The target was a peptidase A2 domain-containing protein from an Anaerolineae bacterium.

Target sequence: MSTRIHLAISKKPARDDPSVIVTRLFTWALFRTFEGIAEPYRAIVDTGAPTSLIPYKIWRHCPVLTLKDIVIQGIADCEECDLPVIEGVIKCTLSDGYTMLPELVIRAHLASEGSDVPLLLGFDAMLERMSLYCAVWDNEAYLELPGNTNK

Starting binder sequence: QLRLTAKTMKKFYKSRIKQYKESGSKSSKALLKALKPKYMAQLAEDGDDSEDARELRALLEAV

Predicted complex (target, then binder):
């Protein structure tokens, strides 16, 4: 039996052009901390991201398996534009507040302290395992994790 | 199996209220209706009398 969570559809004017409406999909992501308590964070469901991006303020409290250090450079040749990250493995759970998906083990880019980045949910070990339904015109979107419902 | 805390439930409920105010969508309204009894039952089962639990109960009981 599959498990489904509803996504929040956000429509807001673009900052640099109010005549353009930007649509984004959000869900809550909960990360298990060393203390065992999952704190919820608002996350963007990003089908343009191969790898999830997790802010330092989130993963600093979580068990992670670090794999390697990476620096993601910006378009300009500029050190202050670099985004230093750690490639790592972390556990998270997605929820719409009513239903919680089973806990996932994902590979993600863990942003360094001082980086101000959004929480992005990408394909690797996360969205690639799910169905995404998005009917903006009908104000409906959801993620669905198919497959085994055995405990 | 993760269990929602009163702090988390309060955050979720406030966010859903905001989404309903901004969009007026039927899905947001339906989710708010479903969340109220679910969170009330969870608060009663937990027996939590923290500030977050009291604030959440107040939010759930508001019309």
């Amino acid at each position: 039996m599959s498990t489904r969570i509803h996504l929040a559809i956000s429509k807001k004017p673009a900052r640099d052009d109010p005549s353009v409406i930007v649509t984004r999909l959000f869900t809550w992501a909960l990360f298990r901390t060393f203390e065992g308590i999952a704190e919820p964070y608002r996350a963007i469901v990003d089908t343009g991201a191969p790898t999830s991006l997790i802010p330092y303020k989130i993963w600093r409290h979580c068990p992670v398996l670090t794999l390697k250090d990476i620096v993601i450079q910006g378009i300009a040749d500029c050190e202050e534009c670099d985004l230093p990250v750690i490639e790592g493995v972390i556990k998270c759970t997605l929820s719409d507040g009513y239903t919680m998906l089973p806990e996932l083990v994902i590979r993600a880019h863990l942003a360094s302290e001082g980086s101000d980045v959004p929480l992005l949910l990408g394909f690797d070990a996360m969205l690639e395992r799910m169905s995404l339904y998005c009917a903006v015109w009908d104000n409906e979107a959801y993620l669905e994790l198919p497959g085994n419902t055995n405990k | 199996q993760l269990r929602l805390t009163a702090k988390t439930m309060k955050k979720f409920y406030k966010s859903r209220i905001k989404q309903y105010k901004e969009s007026g969508s039927k899905s947001s309204k339906a989710l708010l209706k479903a969340l109220k009894p679910k969170y009330m039952a969870q608060l009663a089962e937990d027996g939590d009398d923290s500030e977050d639990a009291r604030e959440l109960r107040a939010l759930l009981e508001a019309v």

All structures and effects on binding described here were computed, and none was measured.

K11Y+F12W was predicted to weaken binding. In the first helix of the starting binder, Lys11 lay against target Trp28 and hydrogen-bonded to the backbone of target Pro40, while Phe12 nestled among target Trp28, Leu30, Pro40 and Gly97. Two enlarged neighbors may have crowded this patch, although the mutant could not be placed reliably on the target.

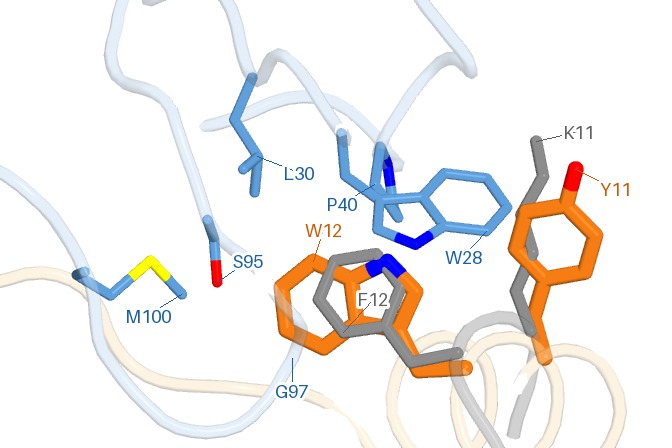
K11Y+F12W near target Trp28, Leu30, Pro40 and Gly97, with old side chains gray, new ones orange and target residues blue. Throughout, dashed lines are the polar contacts of just the one model drawn; the text counts only contacts that most of the models share.

With K11R+Y39M, the modelled interaction lost strength against the parent, still the starting design. Arginine kept the charge of binder Lys11 but altered its shape. In the second helix, methionine lacked the hydroxyl that binder Tyr39 offered to the backbone of target Gly97. Without a trustworthy model of the complex, neither change could be singled out.

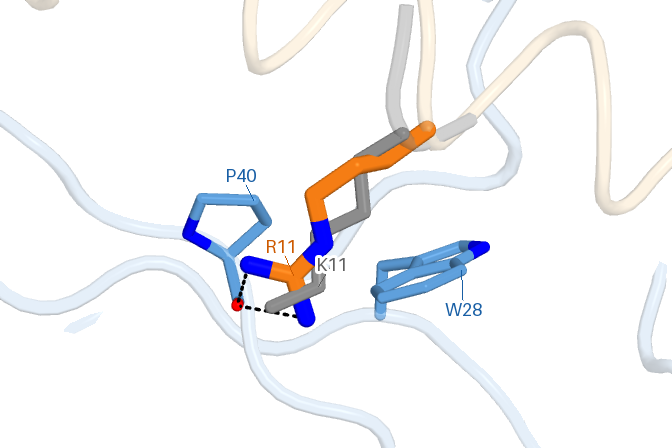
K11R beside target Trp28 and Pro40.

S25W+L31Y had an unfavorable predicted effect. The binder's Ser25, in a loop, had touched target Asn139, and its Leu31, in the second helix, had rested on target His6. These sites may have lacked room for aromatic rings, but the binding geometry remained uncertain.

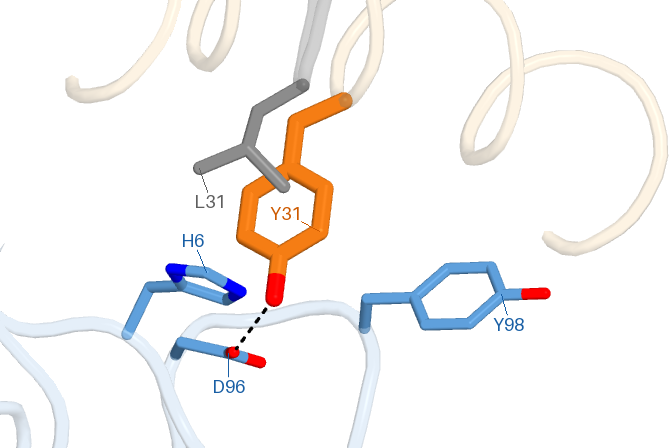
L31Y among target His6, Asp96 and Tyr98.

Carrying R16P+K38Q, the binder was severely impaired in predicted binding and had no well-defined position. Its Arg16 had hydrogen-bonded to the backbone of target Asp96, and its Lys38 had both lain along target Tyr98 and bonded to that residue's backbone. Proline could donate no such bond and probably disturbed the first helix, while glutamine shortened the reach from the second.

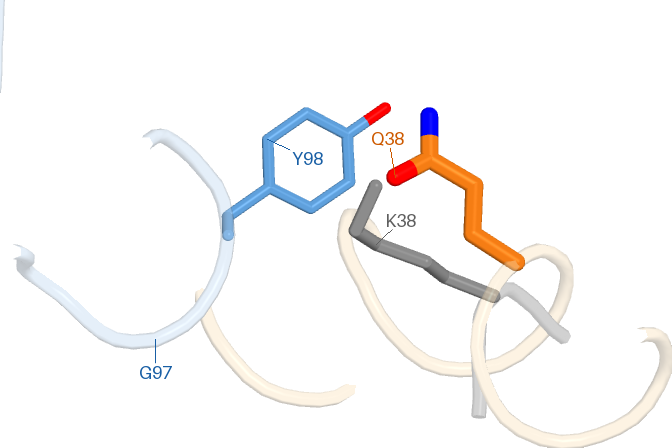
K38Q, superimposed on the parent's pose, near target Gly97 and Tyr98.

After F12T+K38W, the modelled interface was much less stable, and no dependable arrangement emerged. Threonine was probably too small and polar to cover the hydrophobic target surface beneath binder Phe12. Tryptophan, in turn, could hardly copy the slender chain and terminal amine that binder Lys38 presented to target Tyr98.

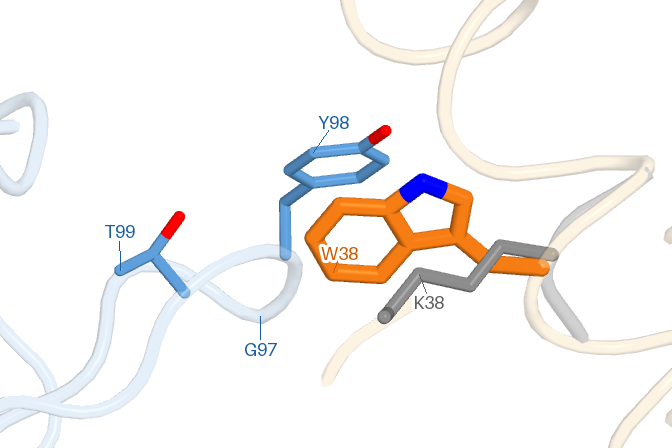
K38W, superimposed on the parent's pose, near target Gly97, Tyr98 and Thr99.

F12L+Y39V was expected to weaken binding greatly. Both binder positions stayed hydrophobic but lost their rings, and valine could not replace the hydrogen bond from binder Tyr39 to target Gly97. The complex was too uncertain to inspect, but hydrophobicity alone seemed insufficient for this pair of sites.

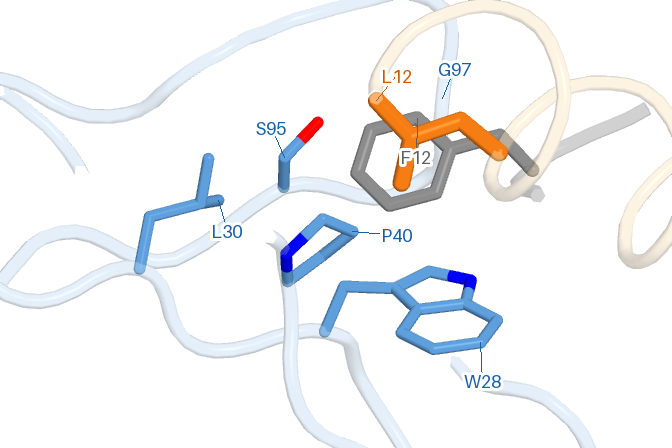
F12L among target Trp28, Leu30, Pro40 and Gly97.

The L2I+S15V mutant made a weaker predicted interaction than the parent, with its placement unresolved. In the binder's N-terminal loop, Leu2 had fitted among target Arg32, Ala38, Thr93 and Met100, while binder Ser15 faced target Trp28 from the first helix. Both replacements branched at the β-carbon, and bulk so near the backbone may have fitted poorly.

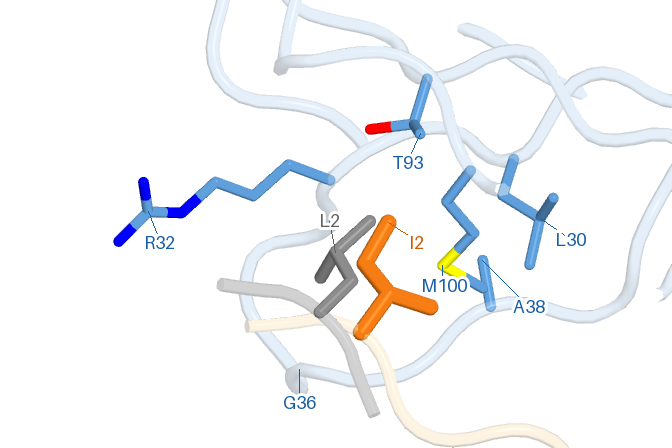
L2I among target Arg32, Ala38, Thr93 and Met100.

For F12M+L35M, the predicted effect was strongly favorable, and this mutant became the parent. Binder Met12 retained the phenylalanine's contacts with target Trp28, Leu30, Pro40 and Gly97. In the second helix, binder Met35 reached target Gly97 as well as Tyr98, which the leucine had already touched. Flexible, unbranched chains plausibly conformed better to this surface, though their contributions could not be separated.

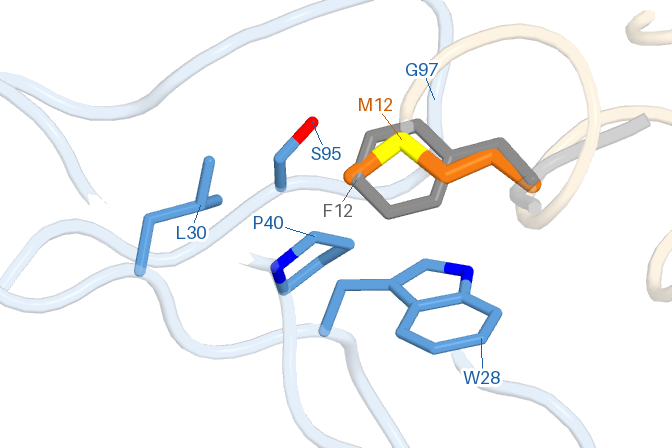
F12M among target Trp28, Leu30, Pro40 and Gly97.

Bearing R3M+M12I, the binder was impaired in computed binding relative to its new parent. The binder's loop residue Arg3 had only grazed target Ile37, and methionine there found no lasting partner. Binder Ile12 kept target Trp28 and Gly97 but lost Leu30 and Pro40, suggesting that the shorter, branched chain filled the site less well.

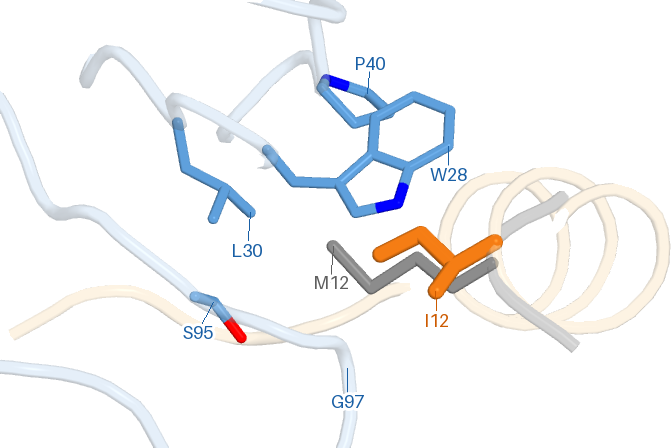
M12I near target Trp28, Leu30, Pro40 and Gly97.

The interface after R16N+Q19V was modelled as about as stable as before, and the parent was retained. In the binder's first helix, Asn16 preserved the arginine's hydrogen bond to the backbone of target Asp96, and Val19 took over the glutamine's contact with target Ala8. Smaller residues thus appeared able to do the same work, although binder Met12 slipped away from target Leu30.

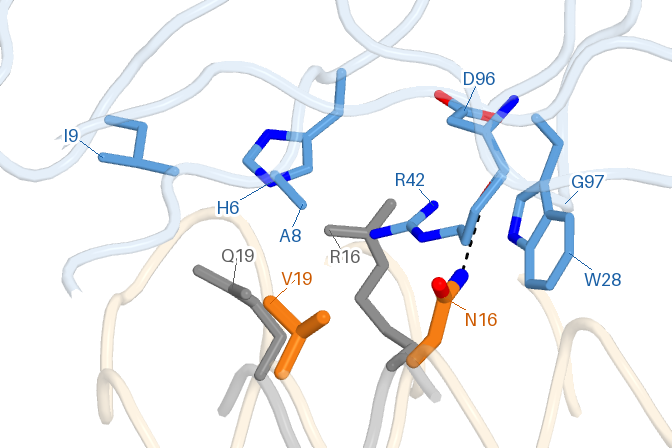
R16N+Q19V near target Ala8, Trp28, Arg42 and Asp96.

R16E+Y39F was predicted to weaken binding sharply, and it gave no credible bound structure. Glutamate at binder position 16 could not donate a hydrogen bond and brought negative charge toward target Asp96. Phenylalanine at position 39 kept the ring that lay on target Gly97 but lacked the hydroxyl. Each change thus removed a donor to the same target loop, a likely reason for the loss.

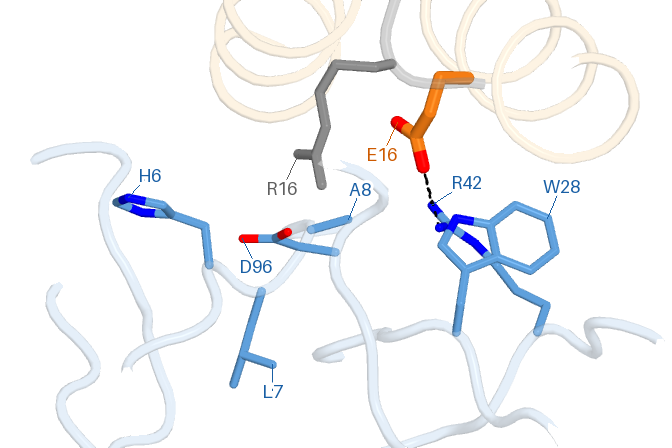
R16E near target His6, Trp28, Arg42 and Asp96.

With M35L+K38L, the computed interaction fell far below the parent's, and the binder's position became uncertain. Binder position 35 reverted to the leucine that had earlier touched only target Tyr98, while leucine at position 38 could not bond to that tyrosine's backbone. Together they probably loosened the second helix's hold on the target loop.

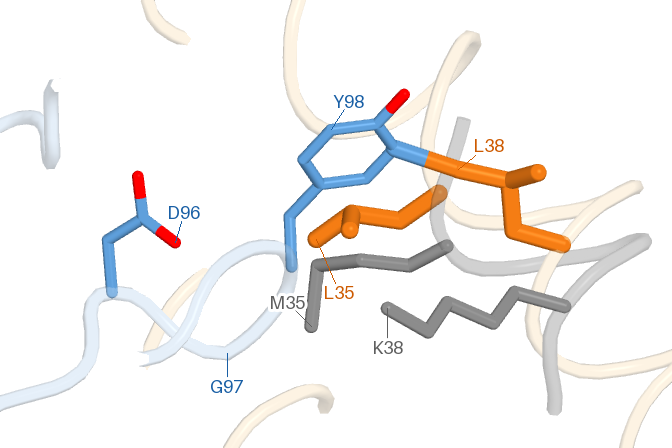
M35L+K38L beside target Asp96, Gly97 and Tyr98.

L4D+K38R was strongly unfavorable in the prediction and left the binding mode undetermined. The binder's loop residue Leu4 had only brushed target Leu30, but aspartate would have put a charge beside that nonpolar surface. Arginine kept the charge of binder Lys38, yet its broad guanidinium group may not have suited the site at target Tyr98. Either change could have been responsible.

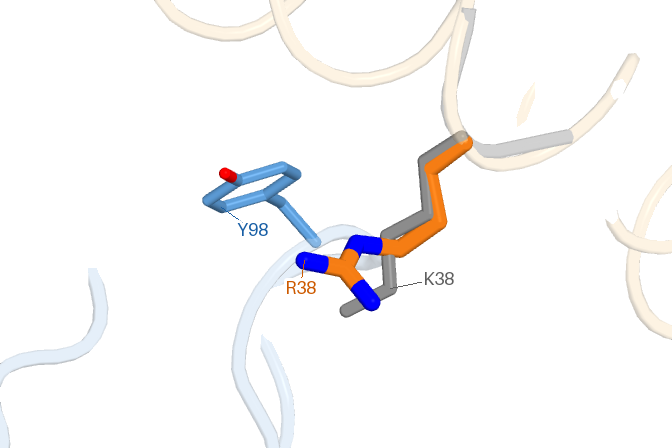
K38R, superimposed on the parent's pose, beside target Tyr98.

Carrying S15G+S23T, the binder improved in predicted binding and became the parent. Both changes lay in its first helix. Gly15 largely gave up the serine's contact with target Trp28, whereas Thr23 settled against target Asn139, which serine had only skimmed, and bonded to it through its own backbone. New hydrogen bonds also joined the backbone of binder Lys26 to target Glu140, and binder Arg16 to the backbone of target His6. A small shift of the helix may have allowed these gains, while drawing binder Met12 off target Leu30 and Pro40.

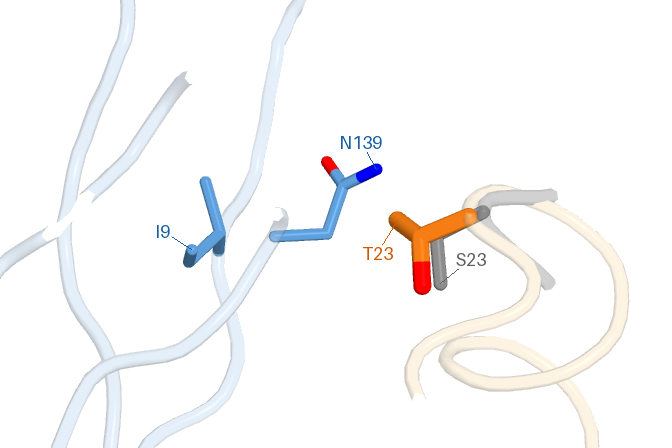
S23T near target Ile9 and Asn139.

After K26A+K38M, the interface was computed to be less stable. Binder Ala26, in the second helix, kept the bond to target Glu140, which needed only its backbone. Binder Met38 still lay against target Tyr98 but lost the lysine's hydrogen bond. That missing bond was the more visible explanation, although removing a positive charge near target Glu140 may also have mattered.

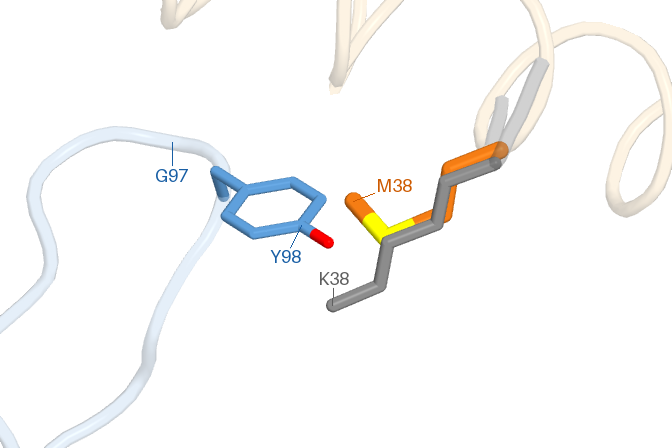
K38M beside target Gly97 and Tyr98.

T8A+R16N was expected to strengthen binding, and the mutant was carried forward as the parent. In the binder's first helix, Ala8 kept the threonine's contact with target Pro40. Binder Asn16 exchanged the arginine's bond to target His6 for bonds to target Trp28 and the Asp96 backbone. Binder Met12 regained target Pro40 and binder Gln19 bonded to target Arg42, while binder Thr23 left target Asn139. The compact amide plausibly suited this polar cluster, but R16N had brought no net gain alongside Q19V, so the benefit could not be assigned to it alone.

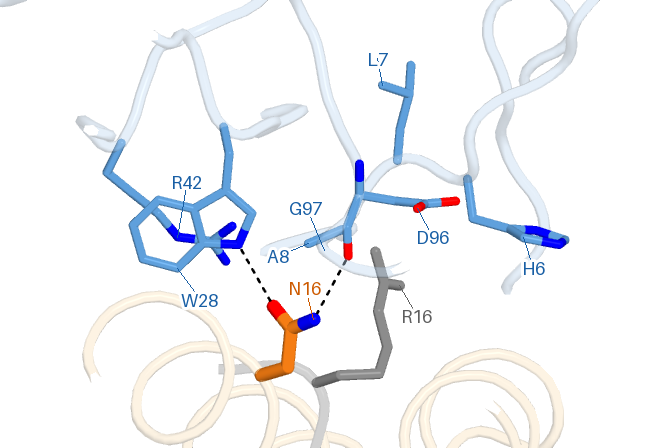
R16N among target His6, Trp28, Arg42 and Asp96.

The N16Y+Q19W mutant lost much of the parent's predicted binding strength. Binder Tyr16 still bonded to the backbone of target Asp96, but no longer to target Trp28. Binder Trp19 lay against target Ala8, Phe26 and Arg42, giving up the glutamine's hydrogen bonds to target Arg42 and the Ile9 backbone. Added aromatic surface apparently did not compensate for the lost polar network.

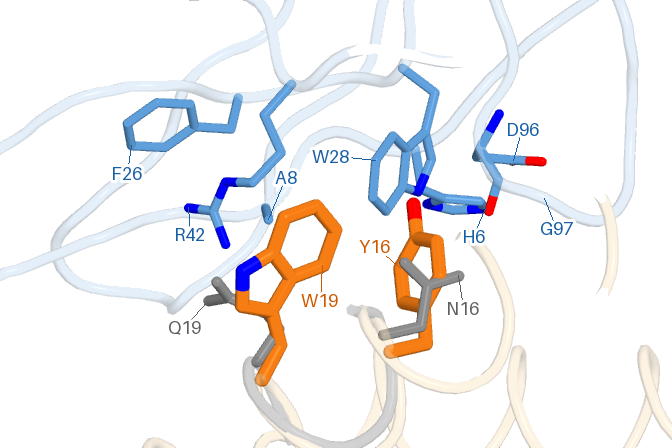
N16Y+Q19W among target Ala8, Phe26, Trp28, Arg42 and Asp96.

S28M+E61A had essentially no predicted effect, and the parent stood. Neither Ser28, in the binder's second helix, nor Glu61, in its third, had engaged the target consistently. Binder Met28 now reached target Ala8 and binder Leu31 touched target His6, while binder Ala61 stayed clear of the interface. The contacts did not explain why this extra packing brought no gain.

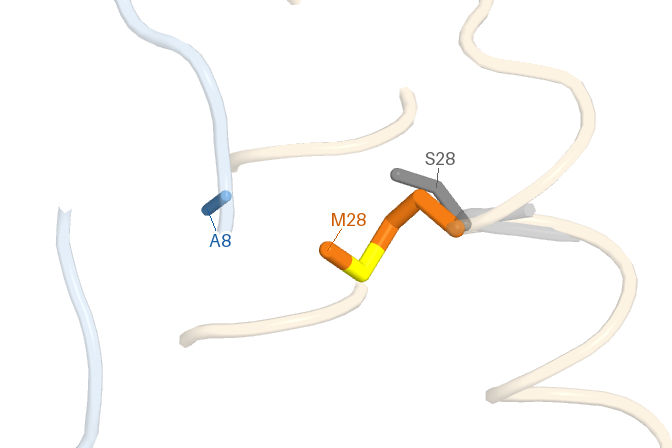
S28M beside target Ala8.

With L4W+N16V, the binder was greatly impaired in modelled binding. In its N-terminal loop, Trp4 extended the leucine's contact with target Met100 to target Gly97 and Tyr98. Binder Val16, however, hardly reached target Asp96 and made neither of the asparagine's hydrogen bonds, and binder Gln19 lost its bond to target Arg42. The polar losses probably dominated, although a cost from the bulky tryptophan could not be excluded.

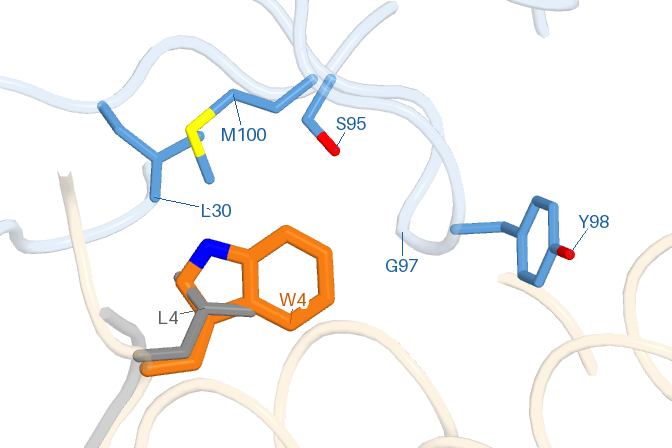
L4W near target Leu30, Gly97, Tyr98 and Met100.

The best design overall was therefore T8A+F12M+S15G+R16N+S23T+L35M, which had a confidently modelled interface and was predicted to bind far better than the starting binder.

Final binder sequence: QLRLTAKAMKKMYKGNIKQYKETGSKSSKALLKAMKPKYMAQLAEDGDDSEDARELRALLEAV

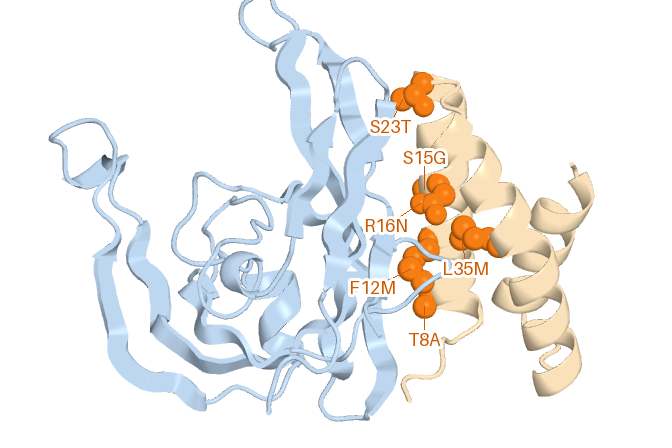
The whole final complex, with the target pale blue, the binder pale orange and side chains that differ from the start as orange spheres.

Since every mutant carried a pair of changes, preferences at single positions remained inferences. The predictions favored flexible hydrophobic side chains at two binder sites: Met12 against target Trp28, Pro40 and Gly97, and Met35 against target Gly97 and Tyr98. The binder's Leu2 and Leu4 covered the patch around target Met100, its Lys11 engaged target Trp28 and Pro40, and small residues sufficed at its positions 8 and 15.

The predictions also favored hydrogen-bond donors facing the backbone of the target's 96–98 loop, with binder Asn16 meeting Asp96, binder Tyr39 meeting Gly97 and binder Lys38 meeting Tyr98. Every mutant that replaced binder Lys38 or Tyr39 fared worse. Binder Gln19 extended this network to target Ile9 and Arg42, and binder Glu22 formed a salt bridge with target Lys12. The models disfavored mutants with branched side chains or tryptophan at binder position 12, with proline, glutamate or valine at position 16, or with large aromatic rings in place of the amides at positions 16 and 19.